What SecB asks of an antibody, one replacement at a time

The target is SecB, a chaperone that keeps newly made proteins unfolded until they can be exported from the bacterial cell. The binder is an antibody Fv, with a heavy chain (HC) and a light chain (LC). Structures and binding effects alike are computed estimates from modelled complexes, and no experiment has tested them. Residues are numbered sequentially along each chain.

Target, SecB: MKRSPLQLENYFITALNVTANRDYNPQQGGELKDEGLEIEPYFTPKADSPRSWQVILHIQLQSASGRNVPYYFMVEIVGFFTVSESYPDDKIEWLVRTNATSVLYSTAREILRNTMAQGPFSPLLLPTASFYLPETFKMLEKNEEKG

Starting design: VH: QVQLQESGPGLVKPSETLSLTCTVSGGFISTLKKISGWIRQPPGKGLEWIGSIDDSGSAYYNPSLKSRVTISVDTSKNQFSLKMNSMTAADTAVYYCARTRGALPWPDDDHKDFNFHYWGQGTLVTVSS VL: QSALTQPPSVSGAPGQRVAISCTGSSANIGASYFVHWYQQLPRTAPKLLIYGNKYRPSGVPDRFSGSQSGTSASLVITGLQPEDEADYFCQSWDNSLDAVVFGTGTKVTVL

Predicted structure:
Amino acid sequence: MKRSPLQLENYFITALNVTANRDYNPQQGGELKDEGLEIEPYFTPKADSPRSWQVILHIQLQSASGRNVPYYFMVEIVGFFTVSESYPDDKIEWLVRTNATSVLYSTAREILRNTMAQGPFSPLLLPTASFYLPETFKMLEKNEEKG
Amino acid sequence: QVQLQESGPGLVKPSETLSLTCTVSGGFISTLKKISGWIRQPPGKGLEWIGSIDDSGSAYYNPSLKSRVTISVDTSKNQFSLKMNSMTAADTAVYYCARTRGALPWPDDDHKDFNFHYWGQGTLVTVSS
Amino acid sequence: QSALTQPPSVSGAPGQRVAISCTGSSANIGASYFVHWYQQLPRTAPKLLIYGNKYRPSGVPDRFSGSQSGTSASLVITGLQPEDEADYFCQSWDNSLDAVVFGTGTKVTVL
């Protein structure tokens, strides 16, 4: 095992809501689909410390007419991360946007699952997700070479 | 989706007090520290910061306006307000409320590096008799 | 007079690159306070375009980029589009004024 150049120093749950759907019909499935699942990260570097980052991840599935899921939920998780001094400066933002988000998402998945386990229906499980951003160097290099 | 909406009078007489309220709706209950602010823009001109208030009630004011401005927060109503005394024609402007996305405090950081992520649509306030 | 000075206007043809300067001082940008940028379309509220000198909020196209050096900052728009015609403002904190300061504003015209 090698330590990642991105280290989670601490994290906090700043908001958590889980509500059972009393109109849930288990005979019609109820698997969590991508439609309606909102995942919104926000990335804040520390002033005068460009290798220190606060990452805020908001995950939500709201109630909606015709949405047959056992739970509606929201979680907000904040992580404080550092990037190794040896990691290239020009890749810090990419590392944070892709890897920090994934770390917090996996943590939030377990928090939600454990909370739902106390409820009247089987827990939903957040899907495995990729946080690969479309503005990556691979995408930019391809577009520039076409020009 | 977080939304901000200004409310208050569109016409104020000279020397009177302007009172505006910003109502925050949508989004989620969280403990992230947010900074709420008032910014104005005279017609055809630039943006001027009036002041801001954090969730603990600590207010910061543009020193050029500080003597006649009060900003307050009412967390029970999810609102924050602006009062500006002694209005003159020079105070005619579009008044915006705005708010940061929120963050937890860094250790040893004064958090003066904030940015306004959410904005109301603005309300025109005209000062005339 | 203004703590953050911007050119009053810049212009370019569709597809071209334009740059907007934000000139500050040792009391604001030079004291390592972040520069944030706002876009204001006609008759609308400002919208956060760039924060922390160079970072884009979700939904802002990658043709917008920001940078900071010394006491100044720059917003660059590549691949200029007609919908980019707007006013642009920088923002920072100023230690001498003990205040948030906005730049003087720049109107971008798409020819």

The starting design was modelled across a largely β-strand face of SecB, with its edges on nearby loops and a helix. In CDR-H1, HC F28 packed on the target's H58, Q60 and M74, HC S30 hydrogen-bonded to E76, and HC L32 lay against T14, I56 and E76. In CDR-H3, HC L104 filled a greasy patch of F12, T14, V78 and F80, HC W106 spread over K46, S52, W53, Q54 and F80, and HC R101 formed a salt bridge with E40. The light chain covered the neighbouring edge: LC F34 on P45, K46 and A47, LC Y51 on Y42 and F43, and LC Y55 on P45, W53 and E93.

The first candidate carried HC T31S, HC W106I and LC R56E. HC T31 had only grazed the target's T14, HC W106 was the broad contact described above, and LC R56 used its backbone to hydrogen-bond to R97. The candidate was predicted to bind much more weakly, and the starting design stayed the running best. The model could not place it reliably, so no new contacts can be read. Isoleucine is smaller than tryptophan and has no ring, so lost coverage at HC 106 may be part of the reason.

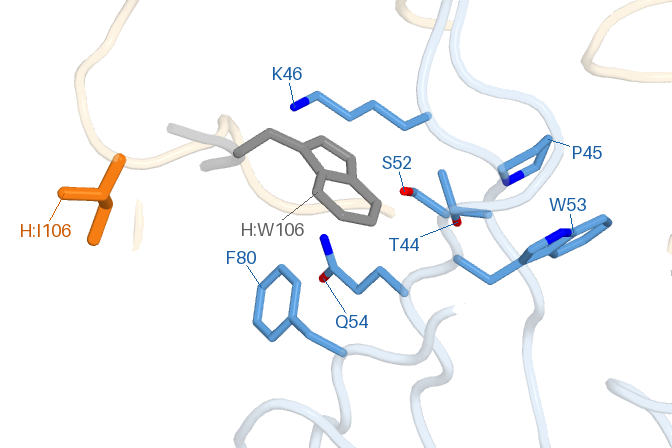
HC W106I, laid onto the earlier design's pose, near SecB's K46, W53, Q54 and F80, with the old side chain in gray, the new one in orange and the target's residues in blue. The close-ups each come from a single predicted structure, whose polar contacts are dashed; only those that persist from model to model count as bonds in the text.

Next came HC P107V, LC F34I and LC Y55Q, again on the starting design. HC P107 made slight contact with the target's K46, LC F34 packed on P45, K46 and A47, and LC Y55 covered P45, W53 and E93. Much weaker binding was predicted, and the running best did not change. With no dependable pose, the new contacts are unknown. Both light-chain replacements removed an aromatic ring from the area around P45, which plausibly hurt.

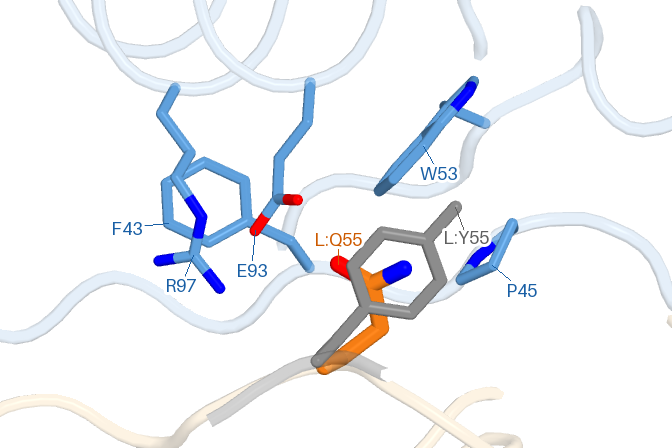
LC Y55Q beside SecB's P45, W53 and E93.

The third candidate paired HC F28T with HC R101I. HC F28 packed on the target's H58, Q60 and M74, while HC R101 packed on E40 and Y42 and held the salt bridge with E40. This pair was predicted to bind more tightly, and both replacements were carried forward. HC T28 kept H58 and Q60 but lost M74, HC I101 kept only Y42, and LC Y51 no longer packed on F43. The contacts shrank while the prediction improved, so they do not explain the gain.

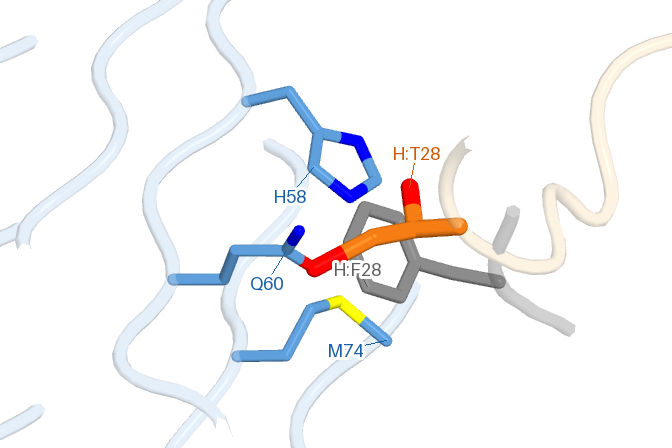
HC F28T facing SecB's H58, Q60 and M74.

HC Y118M and LC F34Y were then tried on that new running best. HC Y118 lightly touched the target's Y42, and LC F34 packed on P45 and A47. The prediction was far weaker binding, so neither was kept. LC Y34 actually gained contacts: it packed on P45, K46 and A47, and its side chain hydrogen-bonded to their backbones. HC M118, however, had no lasting contact, and HC T28 lost Q60. Losing the aromatic ring near Y42 may have contributed, but the pair was not separated.

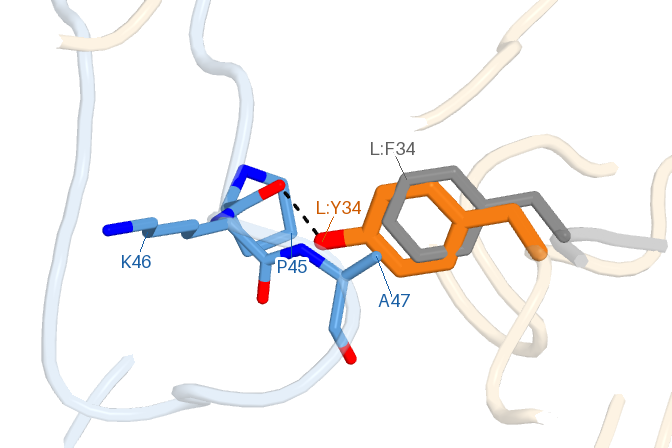
LC F34Y against SecB's P45, K46 and A47.

The following candidate combined HC I101E with LC Y55D. HC I101 packed on the target's Y42, and LC Y55 on P45, W53 and E93. It too was predicted to bind much more weakly, leaving the running best in place, and its pose was too uncertain to interpret. Each replacement added a negative charge near an acidic target residue, E40 for HC 101 and E93 for LC 55, so repulsion is a reasonable suspicion.

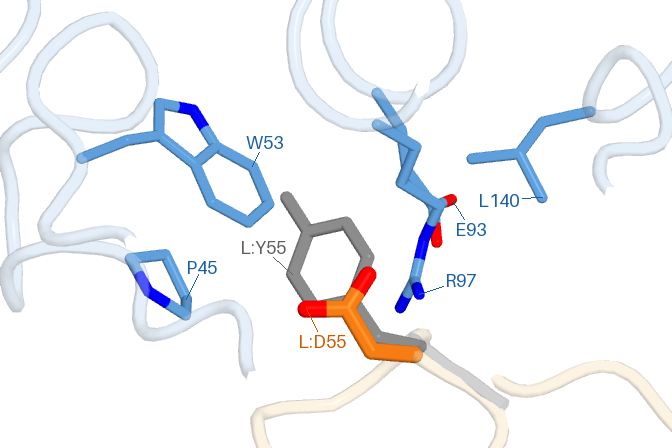
LC Y55D, laid onto the earlier design's pose, near SecB's P45, W53 and E93.

HC T31S returned alongside HC G102L and HC W106M. In the running best, the side chain of HC T31 hydrogen-bonded to the backbone of the target's T14, HC G102 brushed I56, and HC W106 still covered K46, S52, W53, Q54 and F80. Predicted binding fell sharply, and the set was dropped. No trustworthy contacts came out of the model. Methionine is greasy but, like isoleucine, lacks the flat aromatic surface of tryptophan, a likely handicap here.

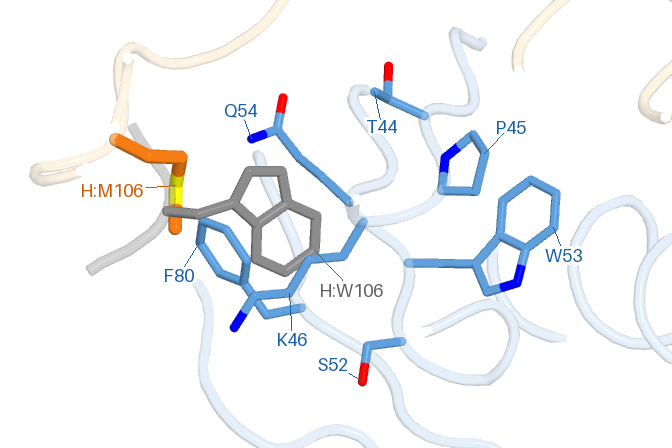
HC W106M over SecB's K46, S52, W53, Q54 and F80.

Another candidate brought HC I101L, HC D108E and LC F34V. HC I101 packed on the target's Y42, HC D108 made a salt bridge with K46, and LC F34 packed on P45 and A47. Once more the prediction was much weaker binding, and the running best stood. The interface could not be modelled with confidence. Glutamate keeps aspartate's charge, so charge loss is not the answer; the smaller, ringless valine at LC 34 is a possible culprit.

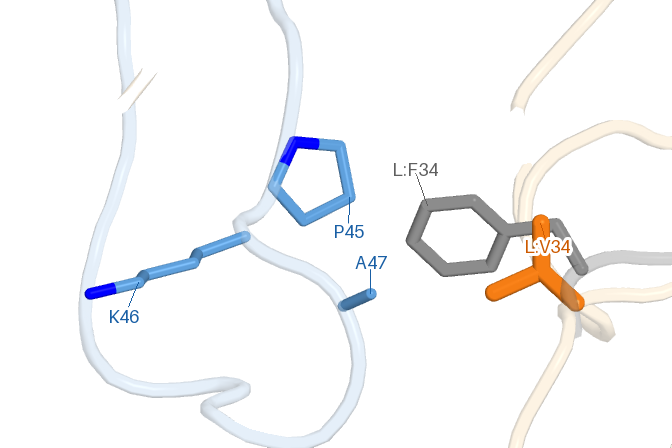
LC F34V near SecB's P45, K46 and A47.

HC T31I, HC L32N and HC I101V were tested together. HC T31 hydrogen-bonded through its side chain to the backbone of the target's T14, HC L32 packed on T14, I56, E76 and V78, and HC I101 packed on Y42. This candidate was predicted to bind more weakly, though the drop was not among the large ones, and it was set aside. HC V101 still packed on Y42. HC I31 only grazed T14, HC N32 only grazed T14 and E76, and HC S30 lost its hydrogen bond to E76. Polar asparagine probably suited leucine's greasy surroundings poorly.

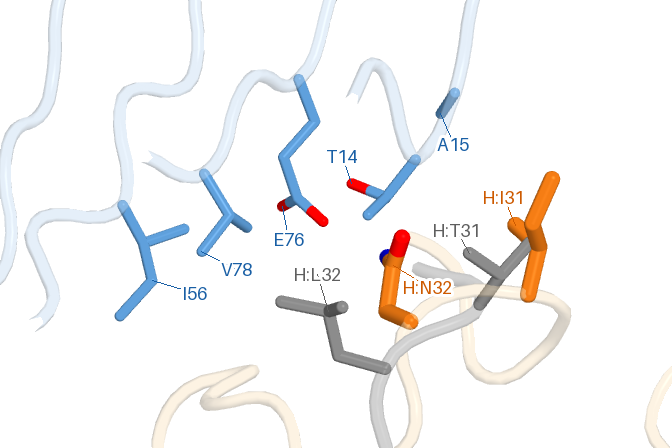
HC T31I and HC L32N near SecB's T14, I56, E76 and V78.

Then came HC A103N, LC F34Y and LC Y55W. HC A103 slightly touched the target's Q54 and I56, LC F34 packed on P45 and A47, and LC Y55 on P45, W53 and E93. Binding was predicted to be much weaker, so the running best remained. No reliable pose emerged. Tryptophan retains an aromatic surface, so ring loss cannot be blamed at LC 55; its extra bulk might be, but nothing in the model settles it.

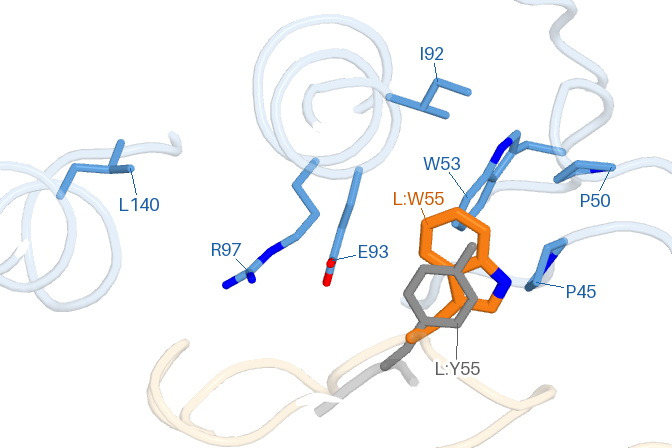
LC Y55W among SecB's P45, W53, E93 and R97.

HC I29N and HC D109V changed two residues at the margins. HC I29 barely met the target's H58, and HC D109 made light contact with K46 and A47. Even so, the pair was predicted to bind far more weakly and was rejected, with no usable view of its new contacts. Valine removes a negative charge close to positively charged K46, which may have mattered.

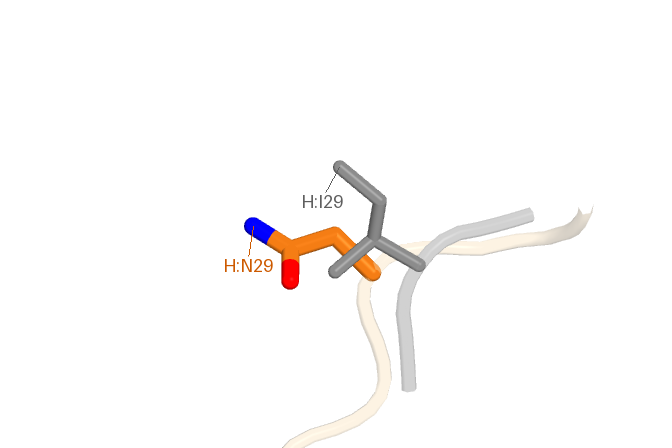
HC I29N, with no SecB residue close enough to be drawn.

The next set was HC S30P, HC A103P and LC S32N. HC S30 hydrogen-bonded to the target's E76, HC A103 touched Q54 and I56 lightly, and LC S32 hydrogen-bonded to D48. A steep loss of binding was predicted, and the running best was kept. The modelled placement was again unreliable. Proline's side chain cannot hydrogen-bond, so losing the link to E76 is one likely cost.

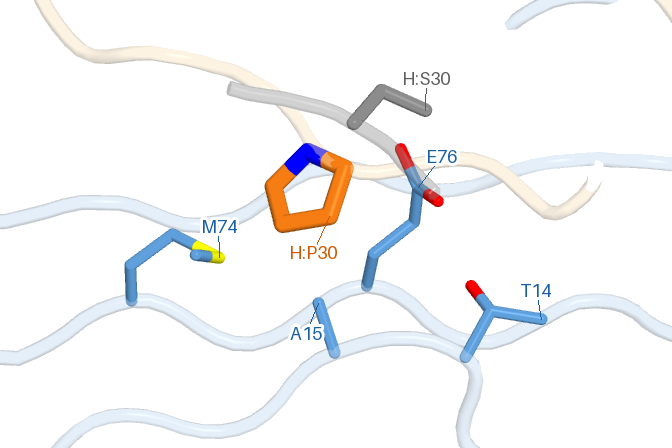
HC S30P near SecB's T14, M74 and E76.

HC T28F, HC A103G and LC K54A followed, the first restoring the starting residue. HC T28 packed on the target's H58 and Q60, HC A103 grazed Q54 and I56, and LC K54 had no lasting contact. The trio was predicted to bind more tightly and became the running best. HC F28 now packed on H58, Q60, M74, V75 and E76, and LC Y51 again packed on F43. HC G103 kept its light touches, and LC A54 remained free of contact. The larger aromatic side chain at HC 28 is a natural explanation, though the three were not tested apart.

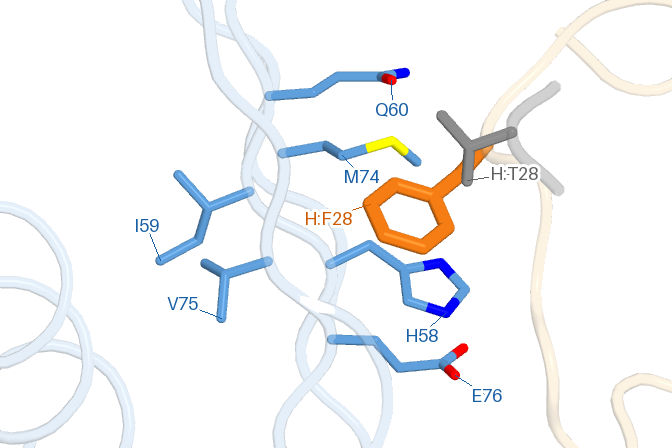
HC T28F across SecB's H58, Q60, M74, V75 and E76.

HC L32H and HC G103L were tried on this updated design. HC L32 packed on the target's T14, I56, E76 and V78; HC G103 barely touched Q54 and I56. The prediction was much weaker binding, and neither was retained. The binder shifted: HC H32 only grazed T14, while HC L103 packed on T44 and Q54 and HC K34 gained a salt bridge with E76. HC F28 lost Q60 and V75, and HC S30 lost E76. Histidine, like asparagine, is more polar than leucine, which may explain the poorer fit at HC 32.

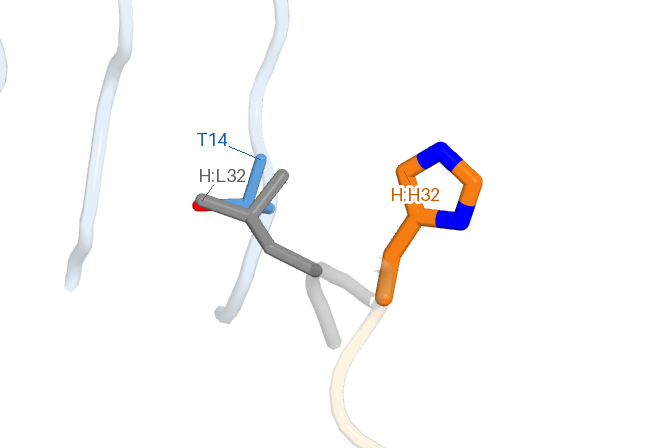
HC L32H near SecB's T14, with the old binder laid onto the new pose.

A further candidate held HC I29V, HC Y118L and LC Y51F. HC I29 lightly touched the target's M74, and HC Y118 hydrogen-bonded to Y42. LC Y51 packed on F43, and its side chain hydrogen-bonded to the F43 backbone and to R97. Predicted binding dropped heavily, so the running best held. HC V29 kept its slight contact, HC L118 had none that lasted, and LC F51 packed on F43 without either hydrogen bond. HC H111 also lost A47. The two missing tyrosine hydroxyls are the likeliest common thread.

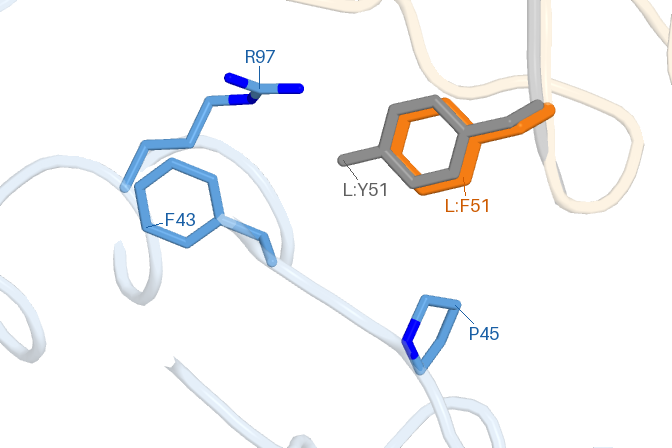
LC Y51F near SecB's F43, P45 and R97.

HC F28W, HC D108P and LC Y55N were combined next. HC F28 packed on the target's H58, Q60, M74, V75 and E76, HC D108 paired with K46 in a salt bridge, and LC Y55 covered P45, W53 and E93. The candidate was predicted to bind much more weakly and was discarded, its new contacts unresolved. Proline has no charge to pair with K46, one probable loss among several.

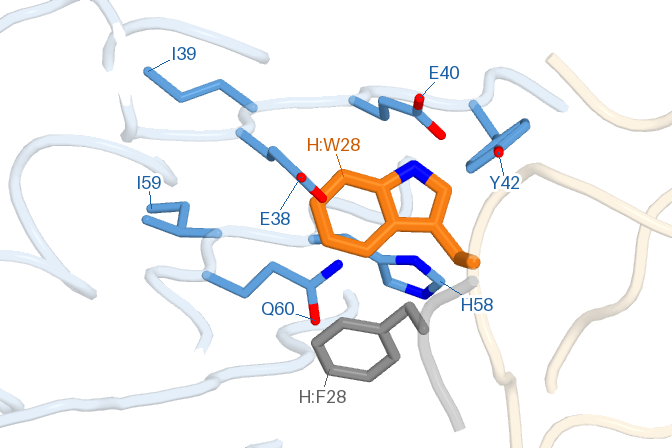
HC F28W near SecB's E40, Y42, H58 and Q60.

The last candidate joined HC I29Q, HC H111K and HC H117F. HC I29 grazed the target's M74, HC H111 packed on A47, and HC H117 slightly touched Y42. It was predicted to bind more tightly, and all three replacements were kept. HC Q29 and HC K111 held the same contacts as before, while HC F117 lost its faint one. So little changed that the contacts do not account for the improvement.

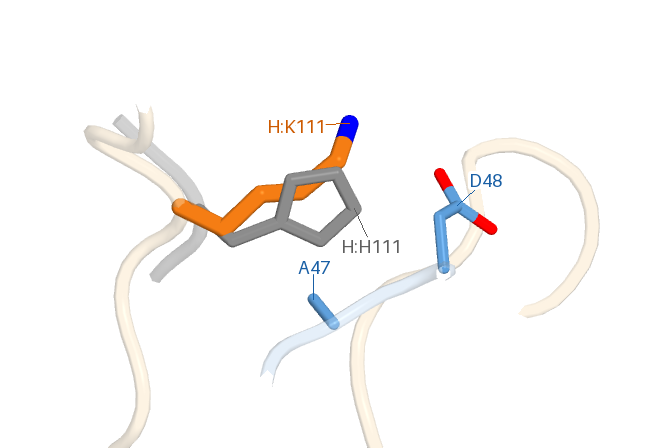
HC H111K near SecB's A47 and D48.

That candidate was the overall best, predicted to bind much more tightly than the starting design. It differs by HC I29Q, R101I, A103G, H111K and H117F, plus LC K54A; HC F28 is back where it began.

Final design: VH: QVQLQESGPGLVKPSETLSLTCTVSGGFQSTLKKISGWIRQPPGKGLEWIGSIDDSGSAYYNPSLKSRVTISVDTSKNQFSLKMNSMTAADTAVYYCARTIGGLPWPDDDKKDFNFFYWGQGTLVTVSS VL: QSALTQPPSVSGAPGQRVAISCTGSSANIGASYFVHWYQQLPRTAPKLLIYGNAYRPSGVPDRFSGSQSGTSASLVITGLQPEDEADYFCQSWDNSLDAVVFGTGTKVTVL

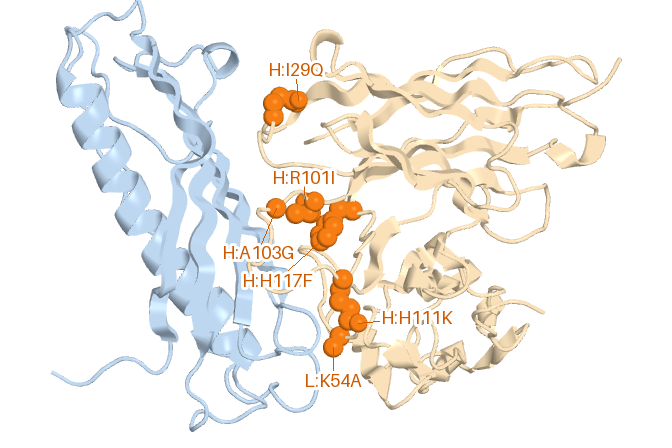
The whole final complex, with SecB in pale blue, the binder in pale orange and the side chains that differ from the start as orange spheres.

For this face of SecB, the predictions favor a broad aromatic and greasy core with polar links around it. HC W106 should stay tryptophan over W53 and F80, since isoleucine and methionine both appeared in failed sets. HC L32 should stay greasy near I56 and V78; asparagine and histidine lost most of its contact. HC L104, never changed, fills the patch around F12 and F80. Phenylalanine at HC 28 reaches furthest over H58 and M74, although threonine was part of one improvement and tryptophan part of a failure.

On the light chain, F34 and Y55 are best left alone around P45: every replacement tried there, aromatic ones included, came in a weaker set. Tyrosines at LC 51 and HC 118 offer both a ring and a hydroxyl, and HC D108 offers a charge for K46. HC S30 and LC S32 supply hydrogen bonds to E76 and D48. Isoleucine at HC 101 looks preferable to arginine, but that rests on a paired change. The things to avoid are new negative charges near E40 or E93, polar side chains at HC 32, and proline at HC 30 or 108, with the caution that most of these replacements were tested in company.